We begin with a 65-residue minibinder, two helices joined by a loop, set against a prephenate dehydrogenase from Endozoicomonas, possibly just one domain of that enzyme.

The target sequence is: MTTKTKAQALQEKLNESLKEIYTLALRADEQIEQYKNDDQGKFSAIFQKDSGFNVHADHFLPYLIEVSEDVQALDDVNEDELTAKLQPILNKIQLMSQVLQQFHAIA

The starting design is: SSNMTPAERARQRRQIRVLLRILRRLLRILRRFRRRAPGYRRTLDRQIRIVEEMIEFFEEELRRA

Predicted complex (target, then binder):
Amino acid sequence: MTTKTKAQALQEKLNESLKEIYTLALRADEQIEQYKNDDQGKFSAIFQKDSGFNVHADHFLPYLIEVSEDVQALDDVNEDELTAKLQPILNKIQLMSQVLQQFHAIA
Amino acid sequence: SSNMTPAERARQRRQIRVLLRILRRLLRILRRFRRRAPGYRRTLDRQIRIVEEMIEFFEEELRRA
């Protein structure tokens, strides 16, 4: 009787999602470097104080690292607390996906 | 464990509904992203499938509770 826990199954799905977001974030960070040469500092403002992220950066990758650490921390969470700990993770993924969609769609 | 009190079960159900709301909004964002960025269609299709699977998982959790 060796079945995955709910936490393990959800961590696997979240890690798969982060892998796809990583592809999108790398391309966006390449373009952010280009935009910095053209005075594009507004991207750091998008991820500032009201985002729920602890990191404050002008590239996507540091934010993705924070989410990956949050997902890894689910190893220490019992099943009673899982849904509460998932909420900020899913909010962060939603926010990143929204900004990445806007960033890439105007190209 | 599976012997939660009724109050604990009710709280869990409320939290699951919050998660589903977030996941459904994310799904809408990803579908728009896919339409507007065709160069990333394969990546976004995989991500959409993952989100759909998470939605199914939590919808099943509500049915069991």

Every structure and effect here is a computer prediction, and none has been checked in the lab. The binder's first helix lies along the target from Thr83 to Ala105, its loop sits by the target's Leu24, Arg27 and His104, and its second helix follows the target from Lys6 to Leu24. Each round alters the best design so far and is compared with it.

## Round 1: Gln15His

In the binder's first helix, Gln15 hydrogen-bonds to the target's Thr83 and rests against Thr83 and Ala84. With Gln15His, the design is predicted to bind worse, so glutamine stays. Histidine keeps the hydrogen bond but loses the packing, perhaps because a rigid ring settles less easily on this surface.

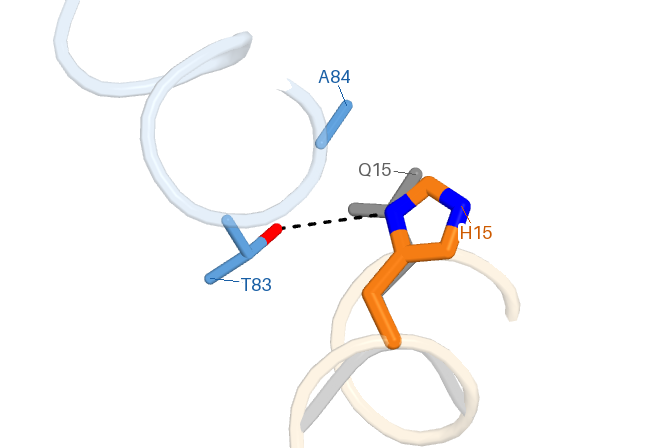
Gln15His beside the target's Thr83 and Ala84, with the old side chain in gray, the new one in orange and target residues in blue. Throughout, dashed lines are the polar contacts of just the one model drawn; the discussion ignores those that don't recur across predictions.

## Round 2: Arg11His

Arg11, earlier in that helix, has no lasting contact with the target. Arg11His leaves predicted binding about the same and is not kept. Histidine finds no steady partner either, which suggests this position contributes little.

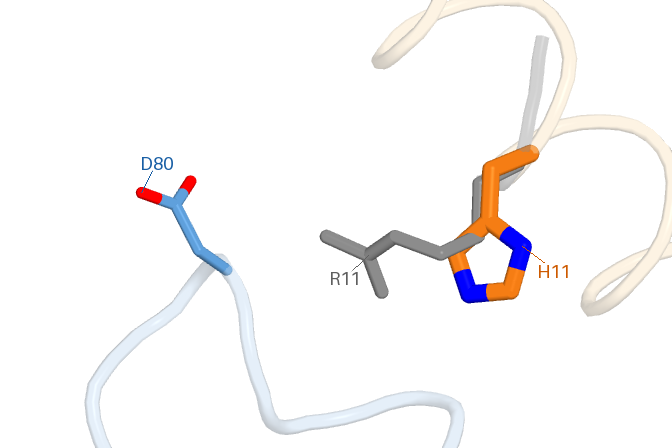
Arg11His, shown with the target's Asp80.

## Round 3: Met54Leu

On the second helix, Met54 leans against the target's Lys13. Met54Leu is computed to be favorable, and it enters the best design so far. Leucine touches the same lysine, so the contacts alone don't explain the gain. Being less flexible, it may give up less freedom in covering lysine's hydrocarbon stem.

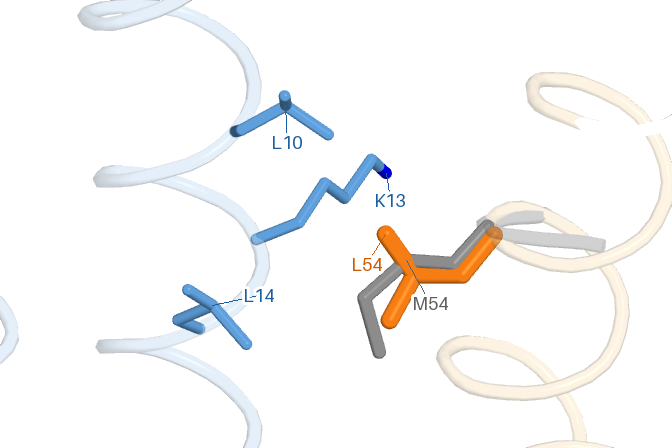
Met54Leu near the target's Leu10, Lys13 and Leu14.

## Round 4: Phe33Asn

Late in the first helix, Phe33 nestles among the target's Leu24, Leu100, Gln101 and His104. Phe33Asn is predicted to diminish binding sharply, and we keep phenylalanine. Asparagine reaches only Gln101. A small polar group probably cannot replace a ring that covers leucines from separate target helices.

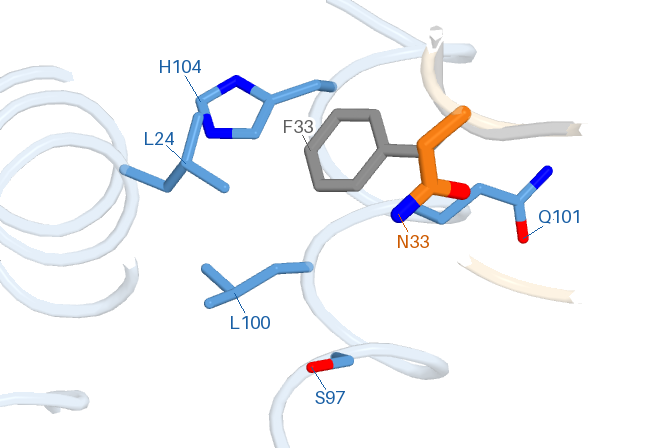
Phe33Asn among the target's Leu24, Ser97, Leu100, Gln101 and His104.

## Round 5: Gln15Asn

In the best design so far, Gln15 only grazes the target's Thr83 and Ala84. Gln15Asn shortens it by a carbon, and the variant is predicted to bind much worse, so we set it aside. Yet asparagine touches Thr83 and hydrogen-bonds to both Thr83 and Gln87. Extra hydrogen bonds need not mean a better design; asparagine's poor fit to helical backbones may outweigh them.

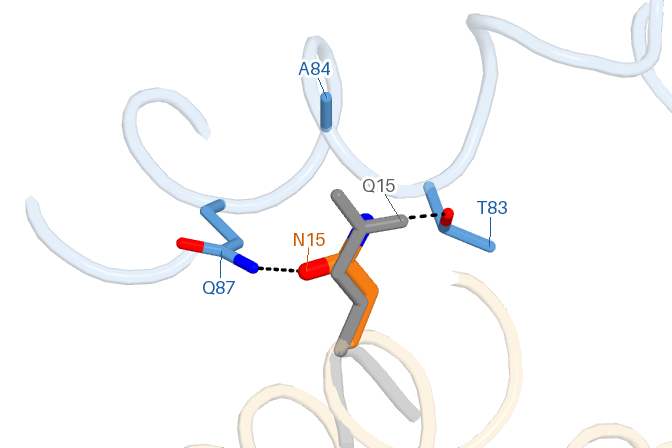
Gln15Asn with the target's Thr83, Ala84 and Gln87.

## Round 6: Tyr40Phe

The loop's Tyr40 lies against the target's Leu24, Arg27 and His104, and Tyr40Phe removes just its hydroxyl. This is predicted to boost binding greatly, and we carry it forward. The ring keeps the same neighbors. One plausible reading is that the hydroxyl was being partly shielded from water without gaining a good partner.

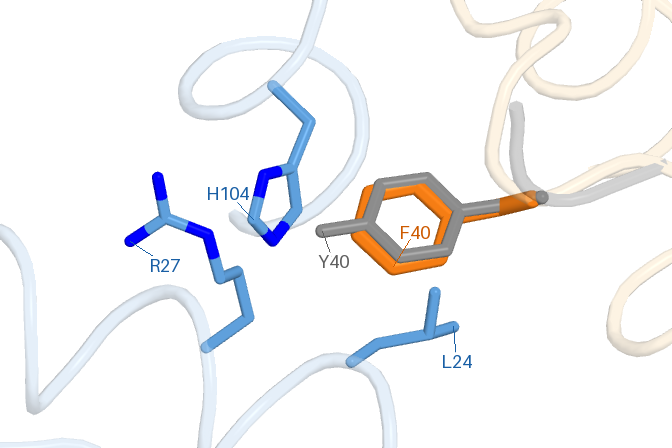
Tyr40Phe against the target's Leu24, Arg27 and His104.

## Round 7: Gln12Glu and Arg25Asn

Gln12Glu and Arg25Asn come together, both in the first helix. Gln12 just brushes the target's Thr83, while Arg25 rests on Gln94 and hydrogen-bonds to it. The pair is predicted to bind better, and both changes stay.

Glu12 now hydrogen-bonds to Thr83, and Asn25 preserves both interactions with Gln94. Elsewhere, the binder's Thr43 picks up the target's Thr23, while its Ile50 lets go of Lys13. The new bond may help, as may trimming positive charge from an arginine-rich helix, but we cannot credit either change alone.

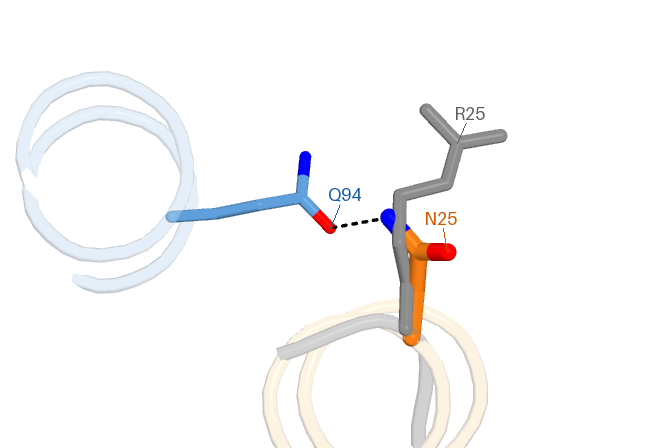
Arg25Asn beside the target's Gln94.

## Round 8: Leu26Met

Leu26, in the first helix, makes only glancing contact with the target's Ile93, Gln94 and Ser97. Leu26Met is computed to be roughly neutral, so leucine remains. Methionine does settle onto Ile93 and Gln94, but its flexibility may offset the closer fit.

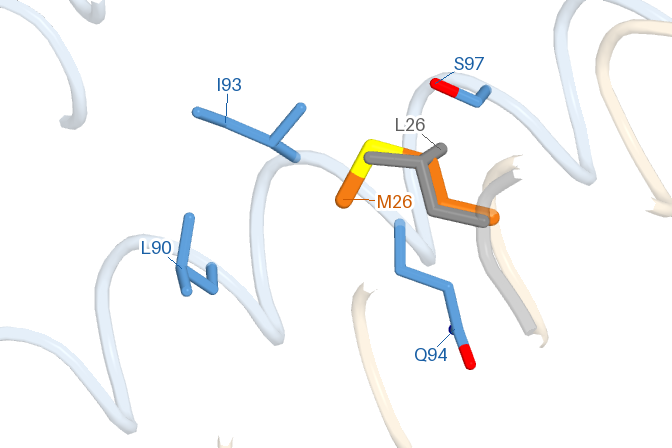
Leu26Met facing the target's Leu90, Ile93, Gln94 and Ser97.

## Round 9: Glu53Pro

Within the second helix, Glu53 lies against the target's Lys13 and forms a salt bridge with it. Glu53Pro is computed to be strongly unfavorable and is dropped. Proline has no steady target contact, and the binder's Thr43 loses Thr23. Because proline lacks the backbone hydrogen a helix needs, the damage may extend beyond the salt bridge.

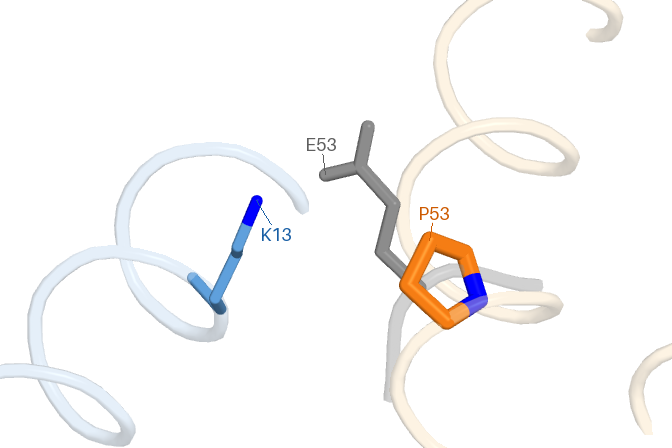
Glu53Pro opposite the target's Lys13.

## Round 10: Leu23Ile

Back on the first helix, Leu23 meets the target's Leu90. With Leu23Ile, predicted binding hardly moves, and we stay with leucine. Isoleucine also meets Leu90, and the binder's Leu26 gains contact with Ile93. Either nonpolar shape seems to serve.

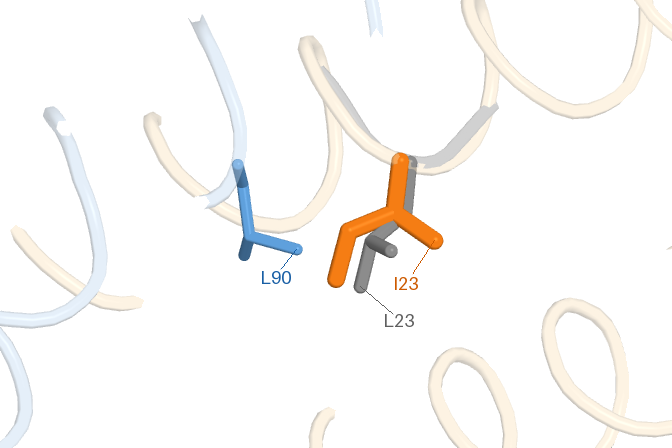
Leu23Ile next to the target's Leu90.

## Round 11: Gln15Glu

Gln15 now sits against the target's Thr83 and Ala84. Gln15Glu adds a negative charge, makes no real difference to predicted binding, and is not adopted. Glutamate holds the same contacts. Set beside histidine and asparagine, this suggests that glutamine's length and shape matter more than its neutrality.

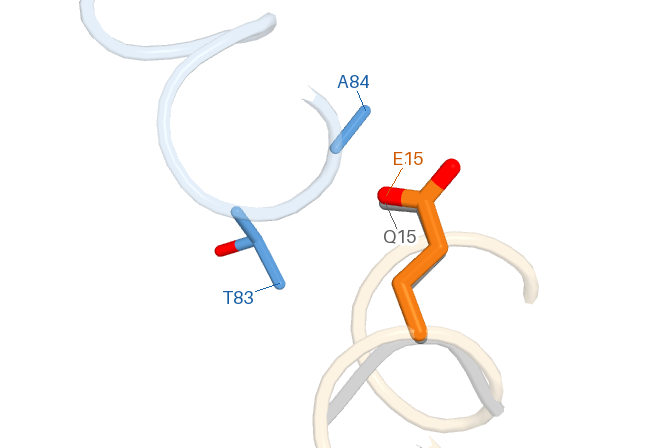
Gln15Glu by the target's Thr83 and Ala84.

## Round 12: Leu19Gln

A helical turn along, Leu19 fits among the target's Thr83, Leu86, Gln87 and Leu90. The Leu19Gln variant is predicted to bind far worse, and we discard it. Glutamine still touches Thr83 and Leu90 and hydrogen-bonds to the backbone of Thr83, but it loses Leu86 and Gln87. Burying a polar amide beside leucines probably costs more than that bond repays.

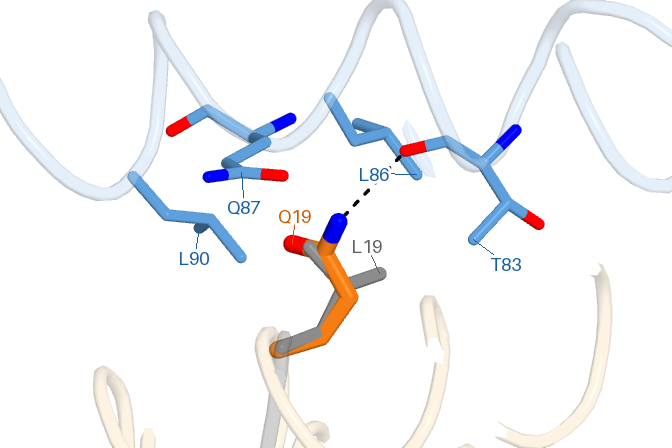
Leu19Gln among the target's Thr83, Leu86, Gln87 and Leu90.

## Round 13: Ala37Ser

In the loop, Ala37 touches the target's His104. Ala37Ser comes out about even in predicted binding, so alanine stays. Serine only skims His104. The binder's Arg36 loses its contact with Ala105 and its backbone hydrogen bond to Ile106, and its Pro38 also leaves Ile106. These contacts at the target's tail appear dispensable.

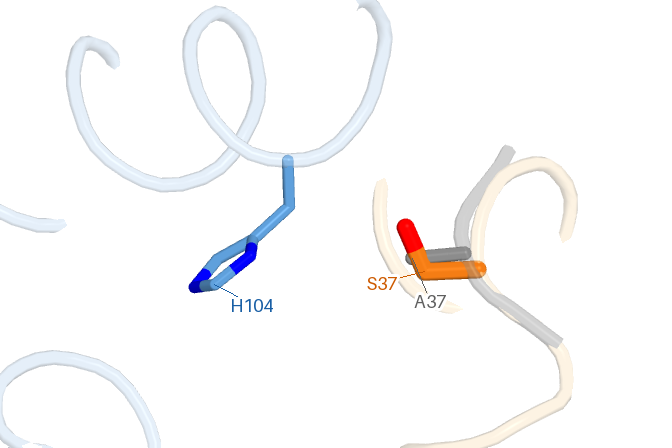
Ala37Ser near the target's His104.

## Round 14: Glu53His

We return to Glu53, with its packing and salt bridge to the target's Lys13. Glu53His is computed to be neither favorable nor unfavorable, and glutamate remains. Histidine lies against Lys13 without the salt bridge, while the binder's Glu12 adds packing with Thr83. The charge pair therefore looks optional, and proline's penalty more likely came from a disturbed helix or lost packing.

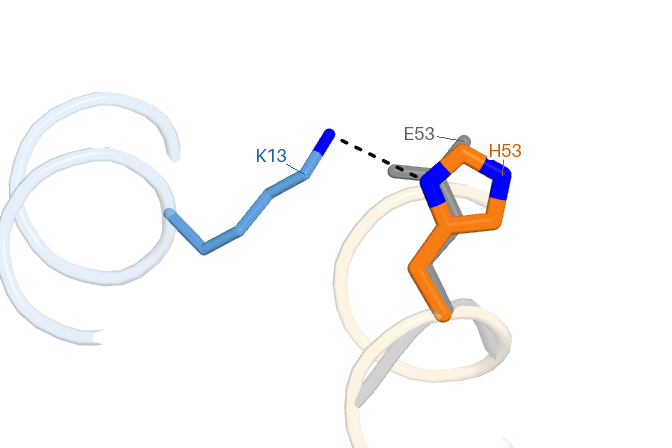
Glu53His alongside the target's Lys13.

## Round 15: Gln15Ala and Leu19Phe

Gln15Ala shrinks the binder residue resting on the target's Thr83 and Ala84, while Leu19Phe enlarges the one among Thr83, Leu86, Gln87 and Leu90. Together they are predicted to diminish binding, and neither is kept.

Ala15 touches only Thr83, and Phe19 retains leucine's neighbors. The binder's Glu12 loses its hydrogen bond to Thr83, though its Glu61 gains packing with Lys6. The ring may crowd the site, or alanine may cover too little; this round cannot separate them.

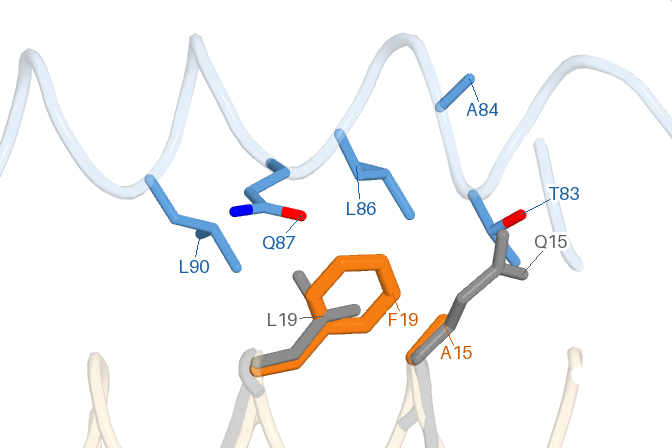
Gln15Ala and Leu19Phe with the target's Thr83, Ala84, Leu86, Gln87 and Leu90.

## Round 16: Phe57Tyr

Toward the end of the second helix, Phe57 covers the target's Lys6 and Leu10. Predicted binding is essentially unchanged by Phe57Tyr, which we leave behind. Tyrosine covers the same residues, although the binder's distant Pro38 loses Ile106. Unlike at position 40, a hydroxyl is tolerated, perhaps because it can face water.

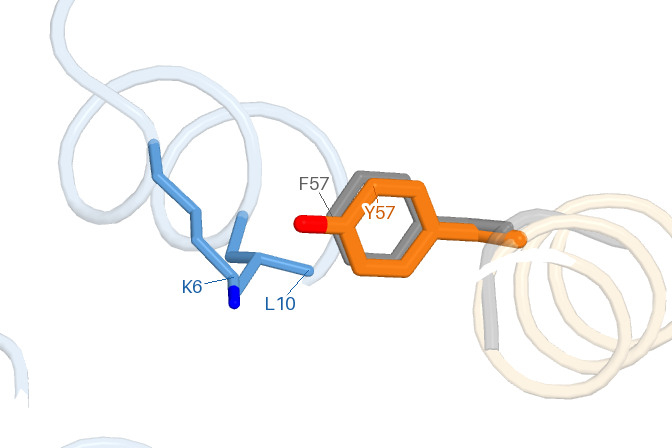
Phe57Tyr over the target's Lys6 and Leu10.

## Round 17: Phe57Arg

Phe57Arg replaces that same ring on the target's Lys6 and Leu10 with a positively charged chain. It is computed to be highly unfavorable, so phenylalanine stays. The variant cannot be placed on the target with confidence, leaving its contacts unknown. Arginine plausibly covers Leu10 poorly and is repelled by Lys6.

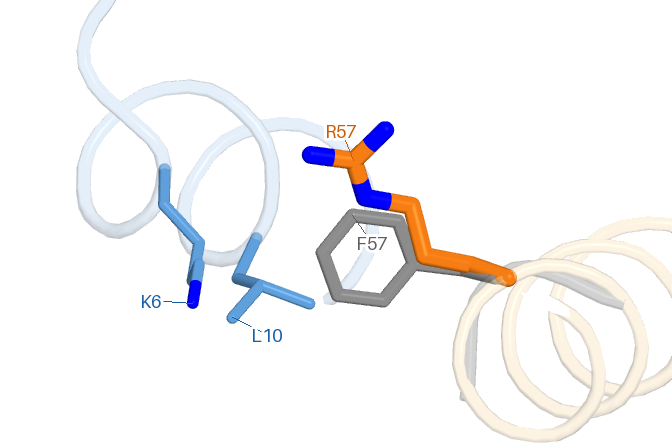
Phe57Arg, with the variant overlaid on the earlier design's pose, near the target's Lys6 and Leu10.

## Round 18: Leu19Val

Leu19Val puts a smaller side chain where leucine meets the target's Thr83, Leu86, Gln87 and Leu90. The variant is predicted to bind about as well, and leucine is retained. Valine reaches only Leu90, while the binder's Leu26 picks up Ile93. Since glutamine touched more and fared far worse, staying nonpolar seems more important here than filling the site.

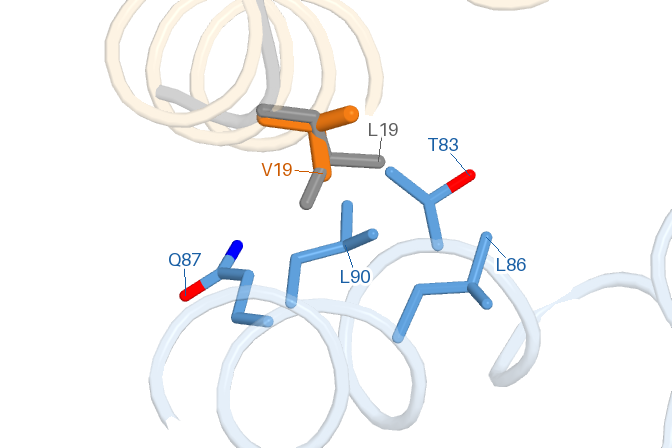
Leu19Val facing the target's Thr83, Leu86, Gln87 and Leu90.

## Round 19: Ile16Leu

Ile16, in the first helix, scarcely reaches the target's Thr83. Ile16Leu has little effect on predicted binding and is not carried forward. Leucine does rest on Thr83, and the binder's Ile50 regains Lys13, but its Ala37 and Pro38 lose His104 and Ile106. These shifts may cancel, or may each matter little.

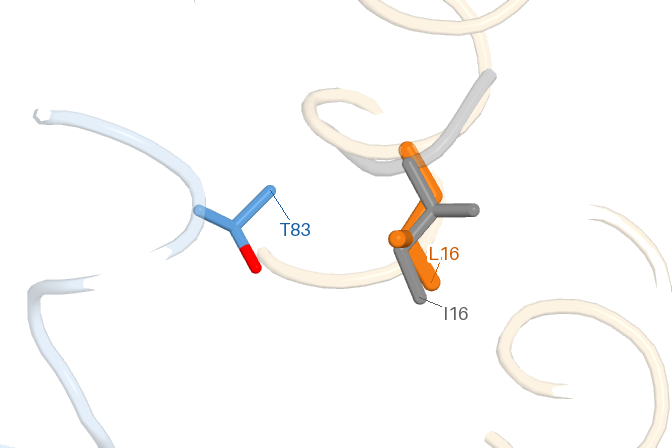
Ile16Leu beside the target's Thr83.

## What this target wants

The best design overall is the one from round 7, carrying Gln12Glu, Arg25Asn, Tyr40Phe and Met54Leu. It is predicted to bind far better than the start, with a confidently modelled interface.

Its sequence is: SSNMTPAERARERRQIRVLLRILRNLLRILRRFRRRAPGFRRTLDRQIRIVEELIEFFEEELRRA

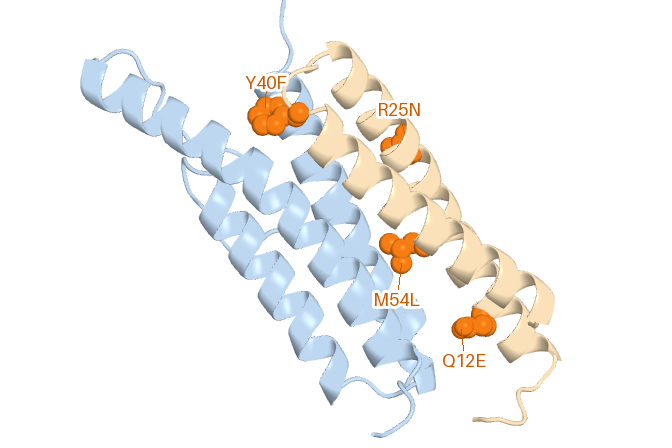
The whole final complex, with the target in pale blue, the binder in pale orange and the side chains that differ from the start as orange spheres.

The predictions favor nonpolar side chains over the target's exposed leucines. Around the target's Leu24 and His104, they favor phenylalanine at binder positions 33 and 40, the latter without a hydroxyl. Facing Leu90, they accept leucine or valine at 19 and leucine or isoleucine at 23. Over Lys6 and Leu10, position 57 takes phenylalanine or tyrosine, and against Lys13, leucine is preferred to methionine at 54.

Among polar positions, the predictions favor glutamine or glutamate at 15, beside the target's Thr83, and Glu12 with Asn25 as a pair, while the salt bridge from 53 appears replaceable. The binder's Ile22, Ile29, Arg46 and Gln47 also line the interface but were never varied.

The predictions disfavor polar replacements such as Gln19 and Asn33, arginine at 57 beside the target's Lys6, histidine or asparagine at 15, Ala15 combined with Phe19, and proline within the helix at 53. Added hydrogen bonds alone do not reliably improve predicted binding to this target.